The binder covers a mostly helical surface of its target, a ClpS core domain-containing adaptor protein from an unclassified Lentisphaerota bacterium. The binder is a nanobody, numbered sequentially along its chain.

Target sequence: MAMPQPDSTHKTDTVTRKELNPICQVVLFNDEANSMEYVVLCLMQVFGHNLSIAAKIMYEAHHRGRAIAEVEDESPANHHLNQLHTHGLNACVERI

Starting nanobody: EVQLVESGGGLVQAGGSLRLSCVASGITFRSALLAWYRQPPGNERDWVATILLDMTSYADSVKGRFTVSRDNAKNTLYLQMNSLEPEDTATYYCWDFSSKIWGQGTLVTVSS

Predicted complex (target, then binder):
Amino acid sequence: MAMPQPDSTHKTDTVTRKELNPICQVVLFNDEANSMEYVVLCLMQVFGHNLSIAAKIMYEAHHRGRAIAEVEDESPANHHLNQLHTHGLNACVERI
Amino acid sequence: EVQLVESGGGLVQAGGSLRLSCVASGITFRSALLAWYRQPPGNERDWVATILLDMTSYADSVKGRFTVSRDNAKNTLYLQMNSLEPEDTATYYCWDFSSKIWGQGTLVTVSS
Repeated sequence: MAMPQPDSTHKTDTVTRKELNPICQVVLFNDEANSMEYVVLCLMQVFGHNLSIAAKIMYEAHHRGRAIAEVEDESPANHHLNQLHTHGLNACVERI
Repeated sequence: EVQLVESGGGLVQAGGSLRLSCVASGITFRSALLAWYRQPPGNERDWVATILLDMTSYADSVKGRFTVSRDNAKNTLYLQMNSLEPEDTATYYCWDFSSKIWGQGTLVTVSS
């Protein structure tokens, strides 16, 4: 789950965090207002996750308070965050 | 009150088949997020399969051999297990994510 560490001393590929489109986590928080089934369907629709992955993300958020829904560039992460918010889910984007 | 009752476990020879049932009450069965788990002797509980509406997902170790299904008229979740292997020996549980209720479990023993 964790991103590779930033590499300020590495020459072969420096595009991730230095190109103004950093790698981010879309984080889903526990939800007491929406059903678990609804959350799973939202995750499948927003991210294209299969049922097993969506259910695991939902359950981890429920059990631990938060779960990583996806790791992706900042631009798509913000787009997906907006979709989650439109569905009424609590979420945020965090830079890695 | 939510209750889940598994049945259909038993002793079966390797290569054989067995169908497990889980009768549910107290939930909105048609739309419930349900799963099968199993606990091999001396091990932690492992995910087997999940169903929501008409969508299903399976653990890699059972893909192609096990099929989860449900009969909404009977409020019953099924697990059809084919090509059973000794490694499938476990107590099998059904699980309802929303109510956090497990069934009592049904033991499957696969002999060589």

Every structure and every gain or loss in binding described here comes from computation, with no measurement to confirm it. Each round makes replacements in the parent sequence, the best design so far, and is compared with it.

Round 1. Binder L33 in CDR1 packs against target E37 and makes a backbone hydrogen bond with it. In CDR2, L52 contacts target E37, V40, L41 and L51, and S57 contacts target L51 and S52. What do L33Y, L52G and S57H do together?

Result: The combination underperforms in silico and yields no reliable bound structure. Glycine removes a well-connected side chain, a plausible cause, but the replacements cannot be judged separately.

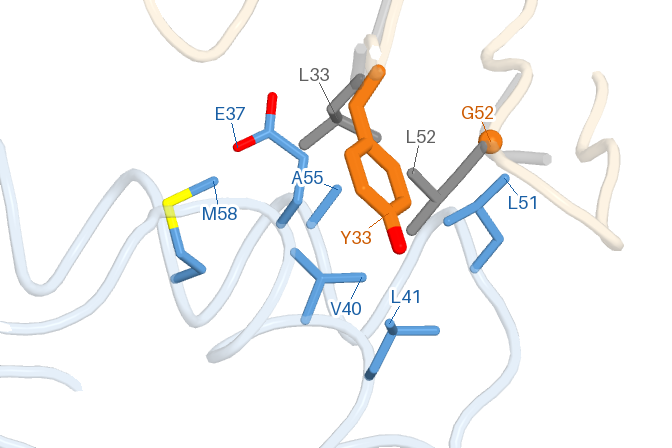
L33Y and L52G are overlaid on the parent's pose near target E37, V40, L41 and L51, with old side chains gray, new ones orange and target residues blue. Dashes in these pictures mark polar contacts in a single prediction; the text counts only contacts that most of the models share.

Round 2. Binder T28 in CDR1 has no lasting contact with the target, while S57 lies against target L51 and S52. How does T28A with S57D fare?

Result: The pair is predicted to be very helpful and enters the parent sequence. D57 hydrogen-bonds to target N50 and S52, including the S52 backbone. Carboxylates suit such donors at the start of a helix, and A28 stays off the interface, so D57 is the likelier contributor, though it is not tested alone.

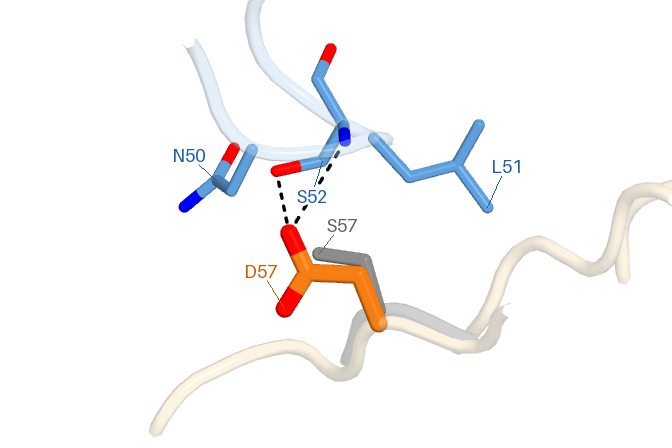
S57D is shown beside target N50, L51 and S52.

Round 3. Binder F97 in CDR3 rests on target A55 and Y59. What follows from F97W?

Result: It underperforms by a wide margin in silico. W97 keeps Y59 but loses A55, suggesting that the larger ring sits differently against this helix.

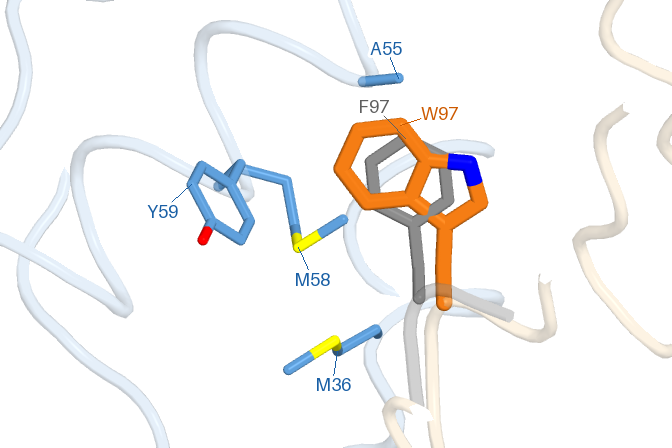
F97W is shown with target M36, A55, M58 and Y59.

Round 4. Binder S31 in CDR1 only grazes target E37. What is the effect of S31G?

Result: The replacement is predicted to be harmless but brings no gain, so it is not kept. G31 grazes E37 too, and the serine side chain seems to contribute little.

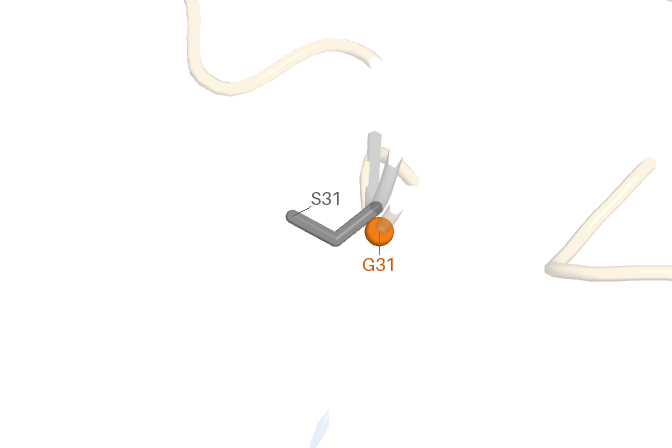
S31G is shown, with no target residue near enough to draw.

Round 5. Binder L52 sits among target E37, V40, L41 and L51. How does L52V compare?

Result: This single change is predicted to be very harmful, leaving the binder without a dependable placement. Valine is also hydrophobic, but it is shorter and branches nearer the backbone, so leucine's shape probably matters.

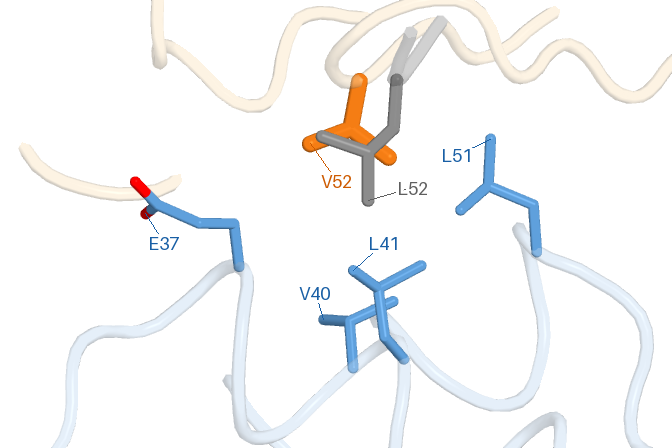
L52V is shown among target E37, V40, L41 and L51.

Round 6. Binder L33 contacts target E37. In CDR3, S98 hydrogen-bonds to target E37, and K100 packs against and hydrogen-bonds to target H62. What comes of L33I, S98R and K100E?

Result: The trio outperforms the parent sequence in silico and is carried forward. I33 meets target M36 and V40, R98 lies against M36, and E100 packs against and hydrogen-bonds to Y59. Binder M55 also gains target L41. Extra nonpolar contact may outweigh the lost bonds to E37, but no one replacement can be credited.

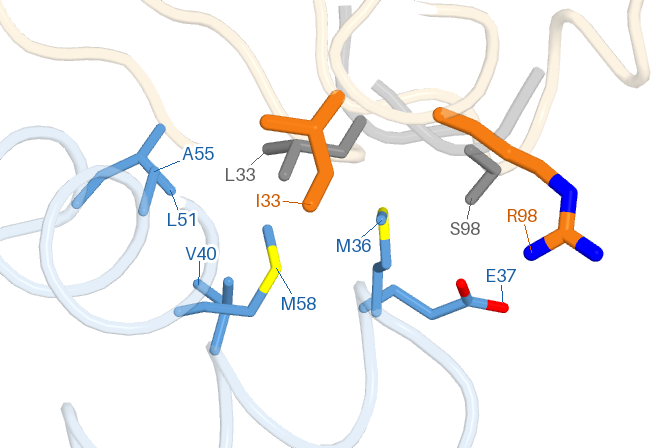
L33I and S98R are shown near target M36, E37 and V40.

Round 7. Binder S31 brushes target E37, and D57 packs against and hydrogen-bonds to target N50 and S52. What happens with S31K and D57W?

Result: The variant underperforms severely in silico, with no trustworthy bound arrangement. Tryptophan is bulky and cannot accept hydrogen bonds as aspartate does, a likely problem, though K31 may contribute.

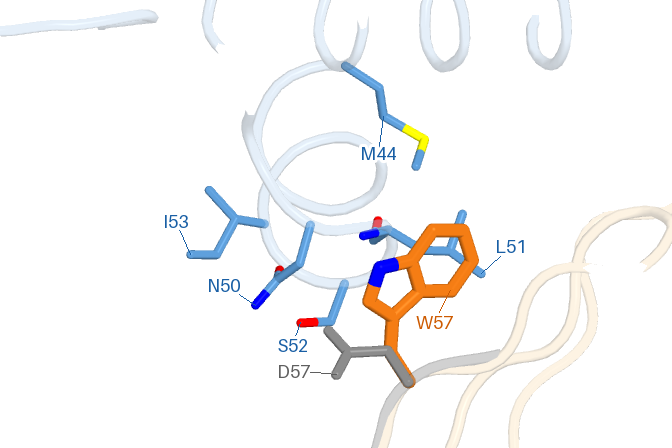
D57W is overlaid on the parent's pose near target N50, L51 and S52.

Round 8. Binder L52 contacts target E37, V40, L41 and L51, while E100 packs against and hydrogen-bonds to target Y59. How do L52T and E100H fare?

Result: Together they are predicted to be highly harmful, and the complex cannot be modelled with confidence. Threonine has valine's shape and adds polarity, so round 5 suggests it could suffice to explain the loss. The effect of H100 is unknown.

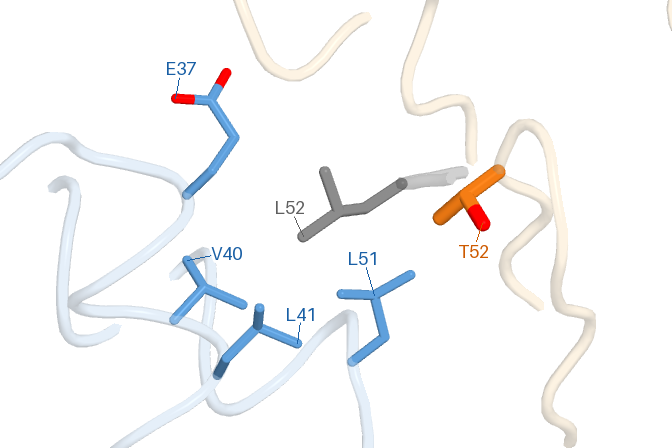
L52T is shown with target E37, V40, L41 and L51.

Round 9. Binder S31 skims target E37, I33 contacts target M36 and V40, and D57 bonds to target N50 and S52. What do S31T, I33V and D57S do?

Result: The set greatly underperforms in silico. T31 packs against target E37, but V33 loses M36 and V40 and merely brushes A55. S57 contacts target L51 and S52 and hydrogen-bonds to S52, without the bonds to N50 or the S52 backbone. Either loss could be responsible.

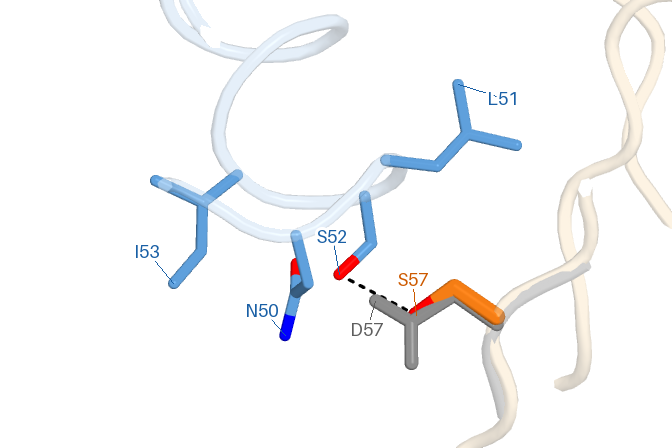
D57S is shown beside target N50, L51 and S52.

Round 10. Binder I33 touches target M36 and V40, and L52 touches target E37, V40, L41 and L51. What is the outcome of I33M with L52F?

Result: A strongly harmful effect is predicted. F52 keeps leucine's partners, while M33 retains only V40. Binder M55 also loses target L41, and D57 loses target N50. The ring may displace CDR2, although methionine could share the blame.

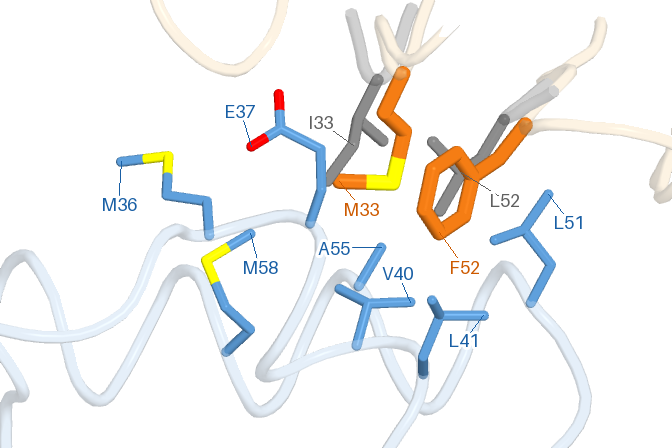
L52F and I33M are shown with target M36, E37, V40, L41 and L51.

Round 11. Binder F97 lies against target A55 and Y59. How does F97H perform?

Result: Histidine heavily underperforms phenylalanine in silico, and no convincing bound structure emerges. A smaller, more polar ring probably suits this nonpolar contact poorly.

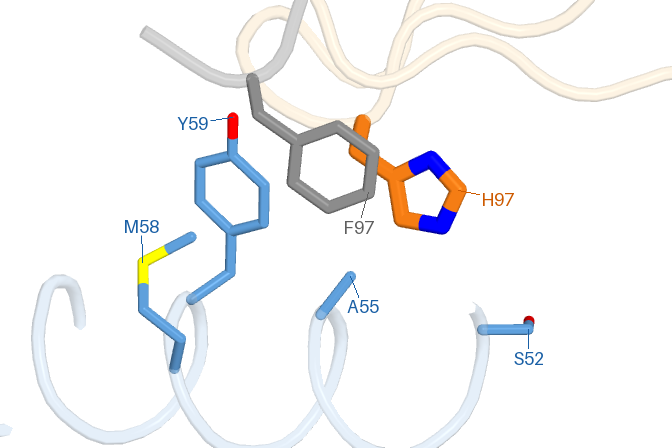
F97H is shown near target A55, M58 and Y59.

Round 12. Binder T50 in CDR2 contacts target L51. What does T50L change?

Result: It is predicted to be helpful and joins the parent sequence. L50 contacts both target L51 and S52. Binder D57 gains target L51, while I33 loses target V40. A longer, nonpolar side chain plausibly covers the target's leucine better.

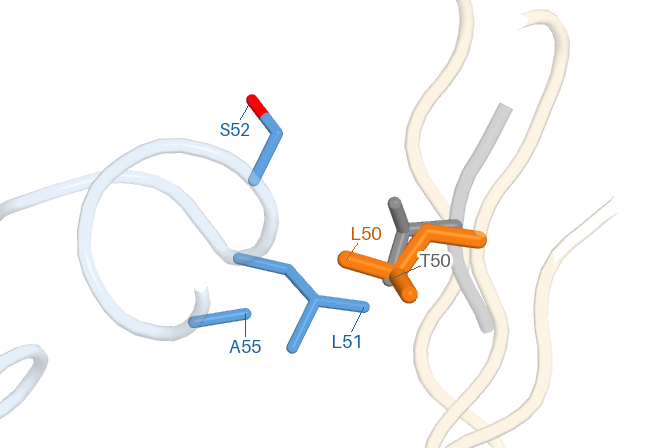
T50L is shown with target L51, S52 and A55.

Round 13. In CDR2, binder L53 hardly reaches target L41, and M55 contacts target L41 and M44. What follows from L53F and M55Y?

Result: The pair outperforms in silico, and both are kept. F53 packs against target E37 and L41, Y55 retains L41 and M44, and binder D57 loses target L51. Broad rings may cover this hydrophobic stretch more fully, though their separate contributions are unknown.

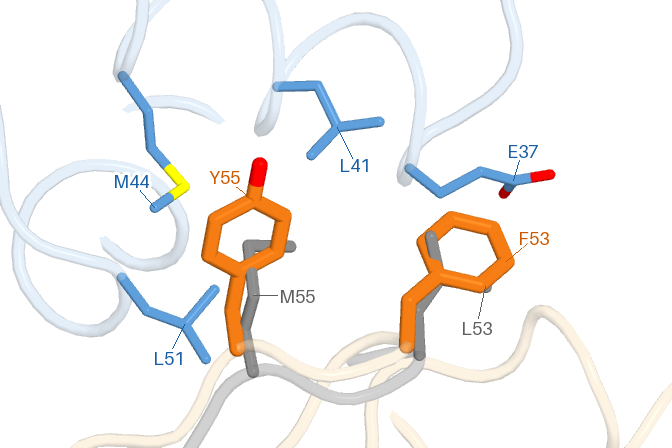
M55Y and L53F are shown with target E37, L41 and M44.

Round 14. Binder S31 lightly touches target E37, and L50 contacts target L51 and S52. How does S31T with L50T compare?

Result: The combination is predicted to be harmless, with no clear gain, and the parent sequence stays. T31 packs against target E37, and T50 keeps only target L51. Binder I33 regains target V40, and E100 picks up target H63. These gains may offset losing leucine, or leucine may matter less in this background.

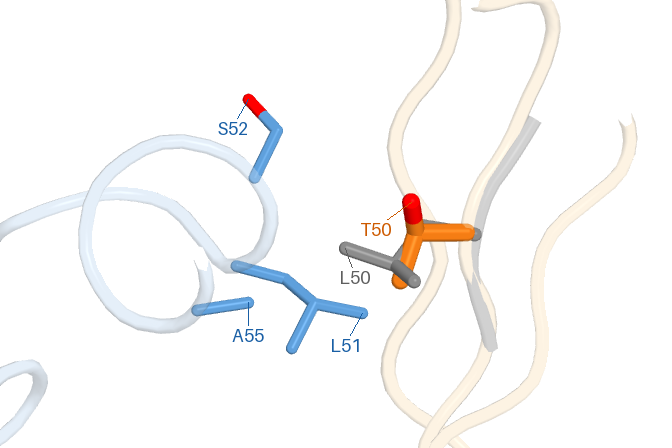
L50T is shown near target L51, S52 and A55.

Round 15. Binder F97 still rests on target A55 and Y59. What does F97W do in the present parent sequence?

Result: It is again predicted to be very harmful. W97 now reaches target M36 and M58 as well as A55 and Y59. However, binder L50 loses target S52, D57 loses its packing against target N50, and E100 loses its hydrogen bond to target Y59. As in round 3, the larger ring seems to unsettle the fit, even with wider contact of its own.

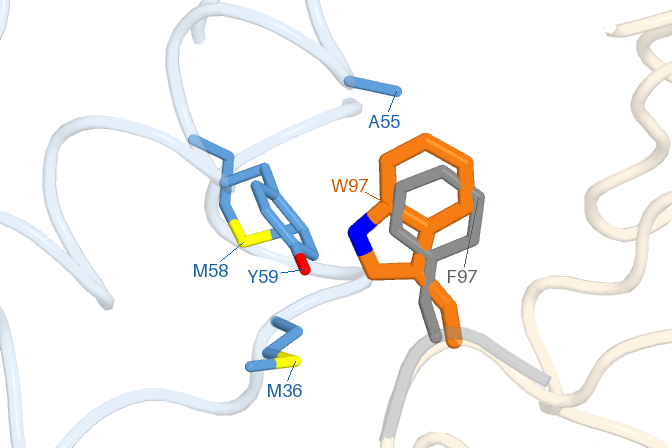
F97W is shown among target M36, A55, M58 and Y59.

Round 16. Binder L50 lies against target L51 and S52. What is the effect of L50R?

Result: Arginine underperforms drastically in silico, with no reliable docking arrangement. Threonine and leucine both fit here, so a long, charged side chain is probably hard to accommodate against target L51.

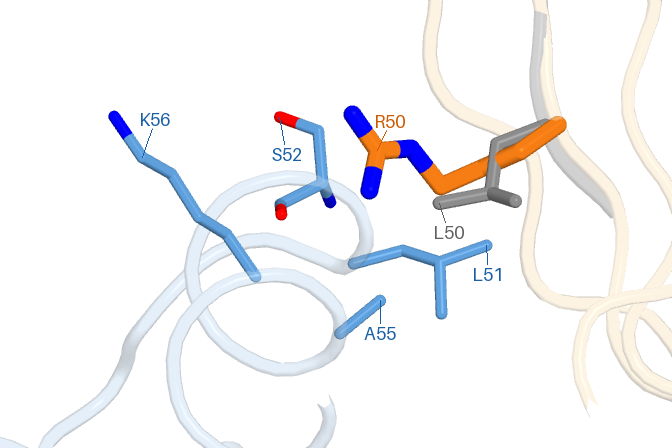
L50R is overlaid on the parent's pose near target L51, S52, A55 and K56.

The best design overall comes from round 13 and carries T28A, L33I, T50L, L53F, M55Y, S57D, S98R and K100E. It far outperforms the starting nanobody in silico, and its interface is modelled with confidence.

Final sequence: EVQLVESGGGLVQAGGSLRLSCVASGIAFRSAILAWYRQPPGNERDWVALILFDYTDYADSVKGRFTVSRDNAKNTLYLQMNSLEPEDTATYYCWDFRSEIWGQGTLVTVSS

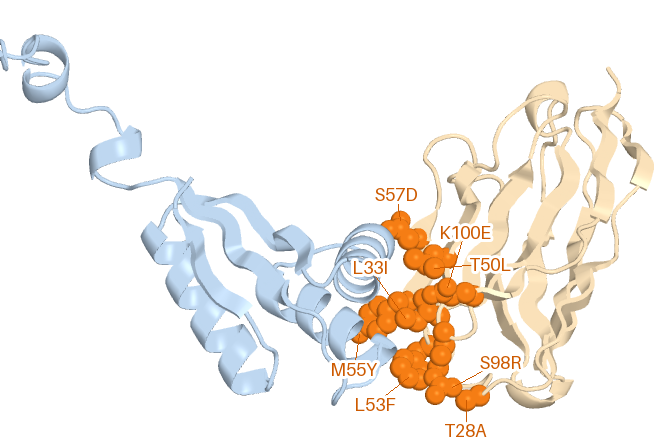
The final complex has the target in pale blue, the binder in pale orange and side chains that differ from the start as orange spheres.

For this target, the predictions favor well-fitted hydrophobic side chains flanked by hydrogen-bond acceptors. Binder L52 suits the patch formed by target E37, V40, L41 and L51, and binder F97 suits target A55 and Y59. Binder D57 supplies an acceptor for target N50 and S52, beside the contact between framework W47 and target S52.

Around these, the predictions favor leucine at binder position 50 against target L51, with threonine tolerated in one combination. Other favored choices are supported only in groups: I33 against target M36, aromatic F53 and Y55 over target L41 and M44, and E100 bonding to target Y59 and H63. Binder position 31 appears to tolerate small residues.

The predictions argue against valine at binder position 52, tryptophan or histidine at 97, and arginine at 50. Less directly, they discourage glycine, threonine or phenylalanine at 52 and giving up aspartate at 57. A larger side chain is favored only where it adds contact without unsettling the rest of the interface.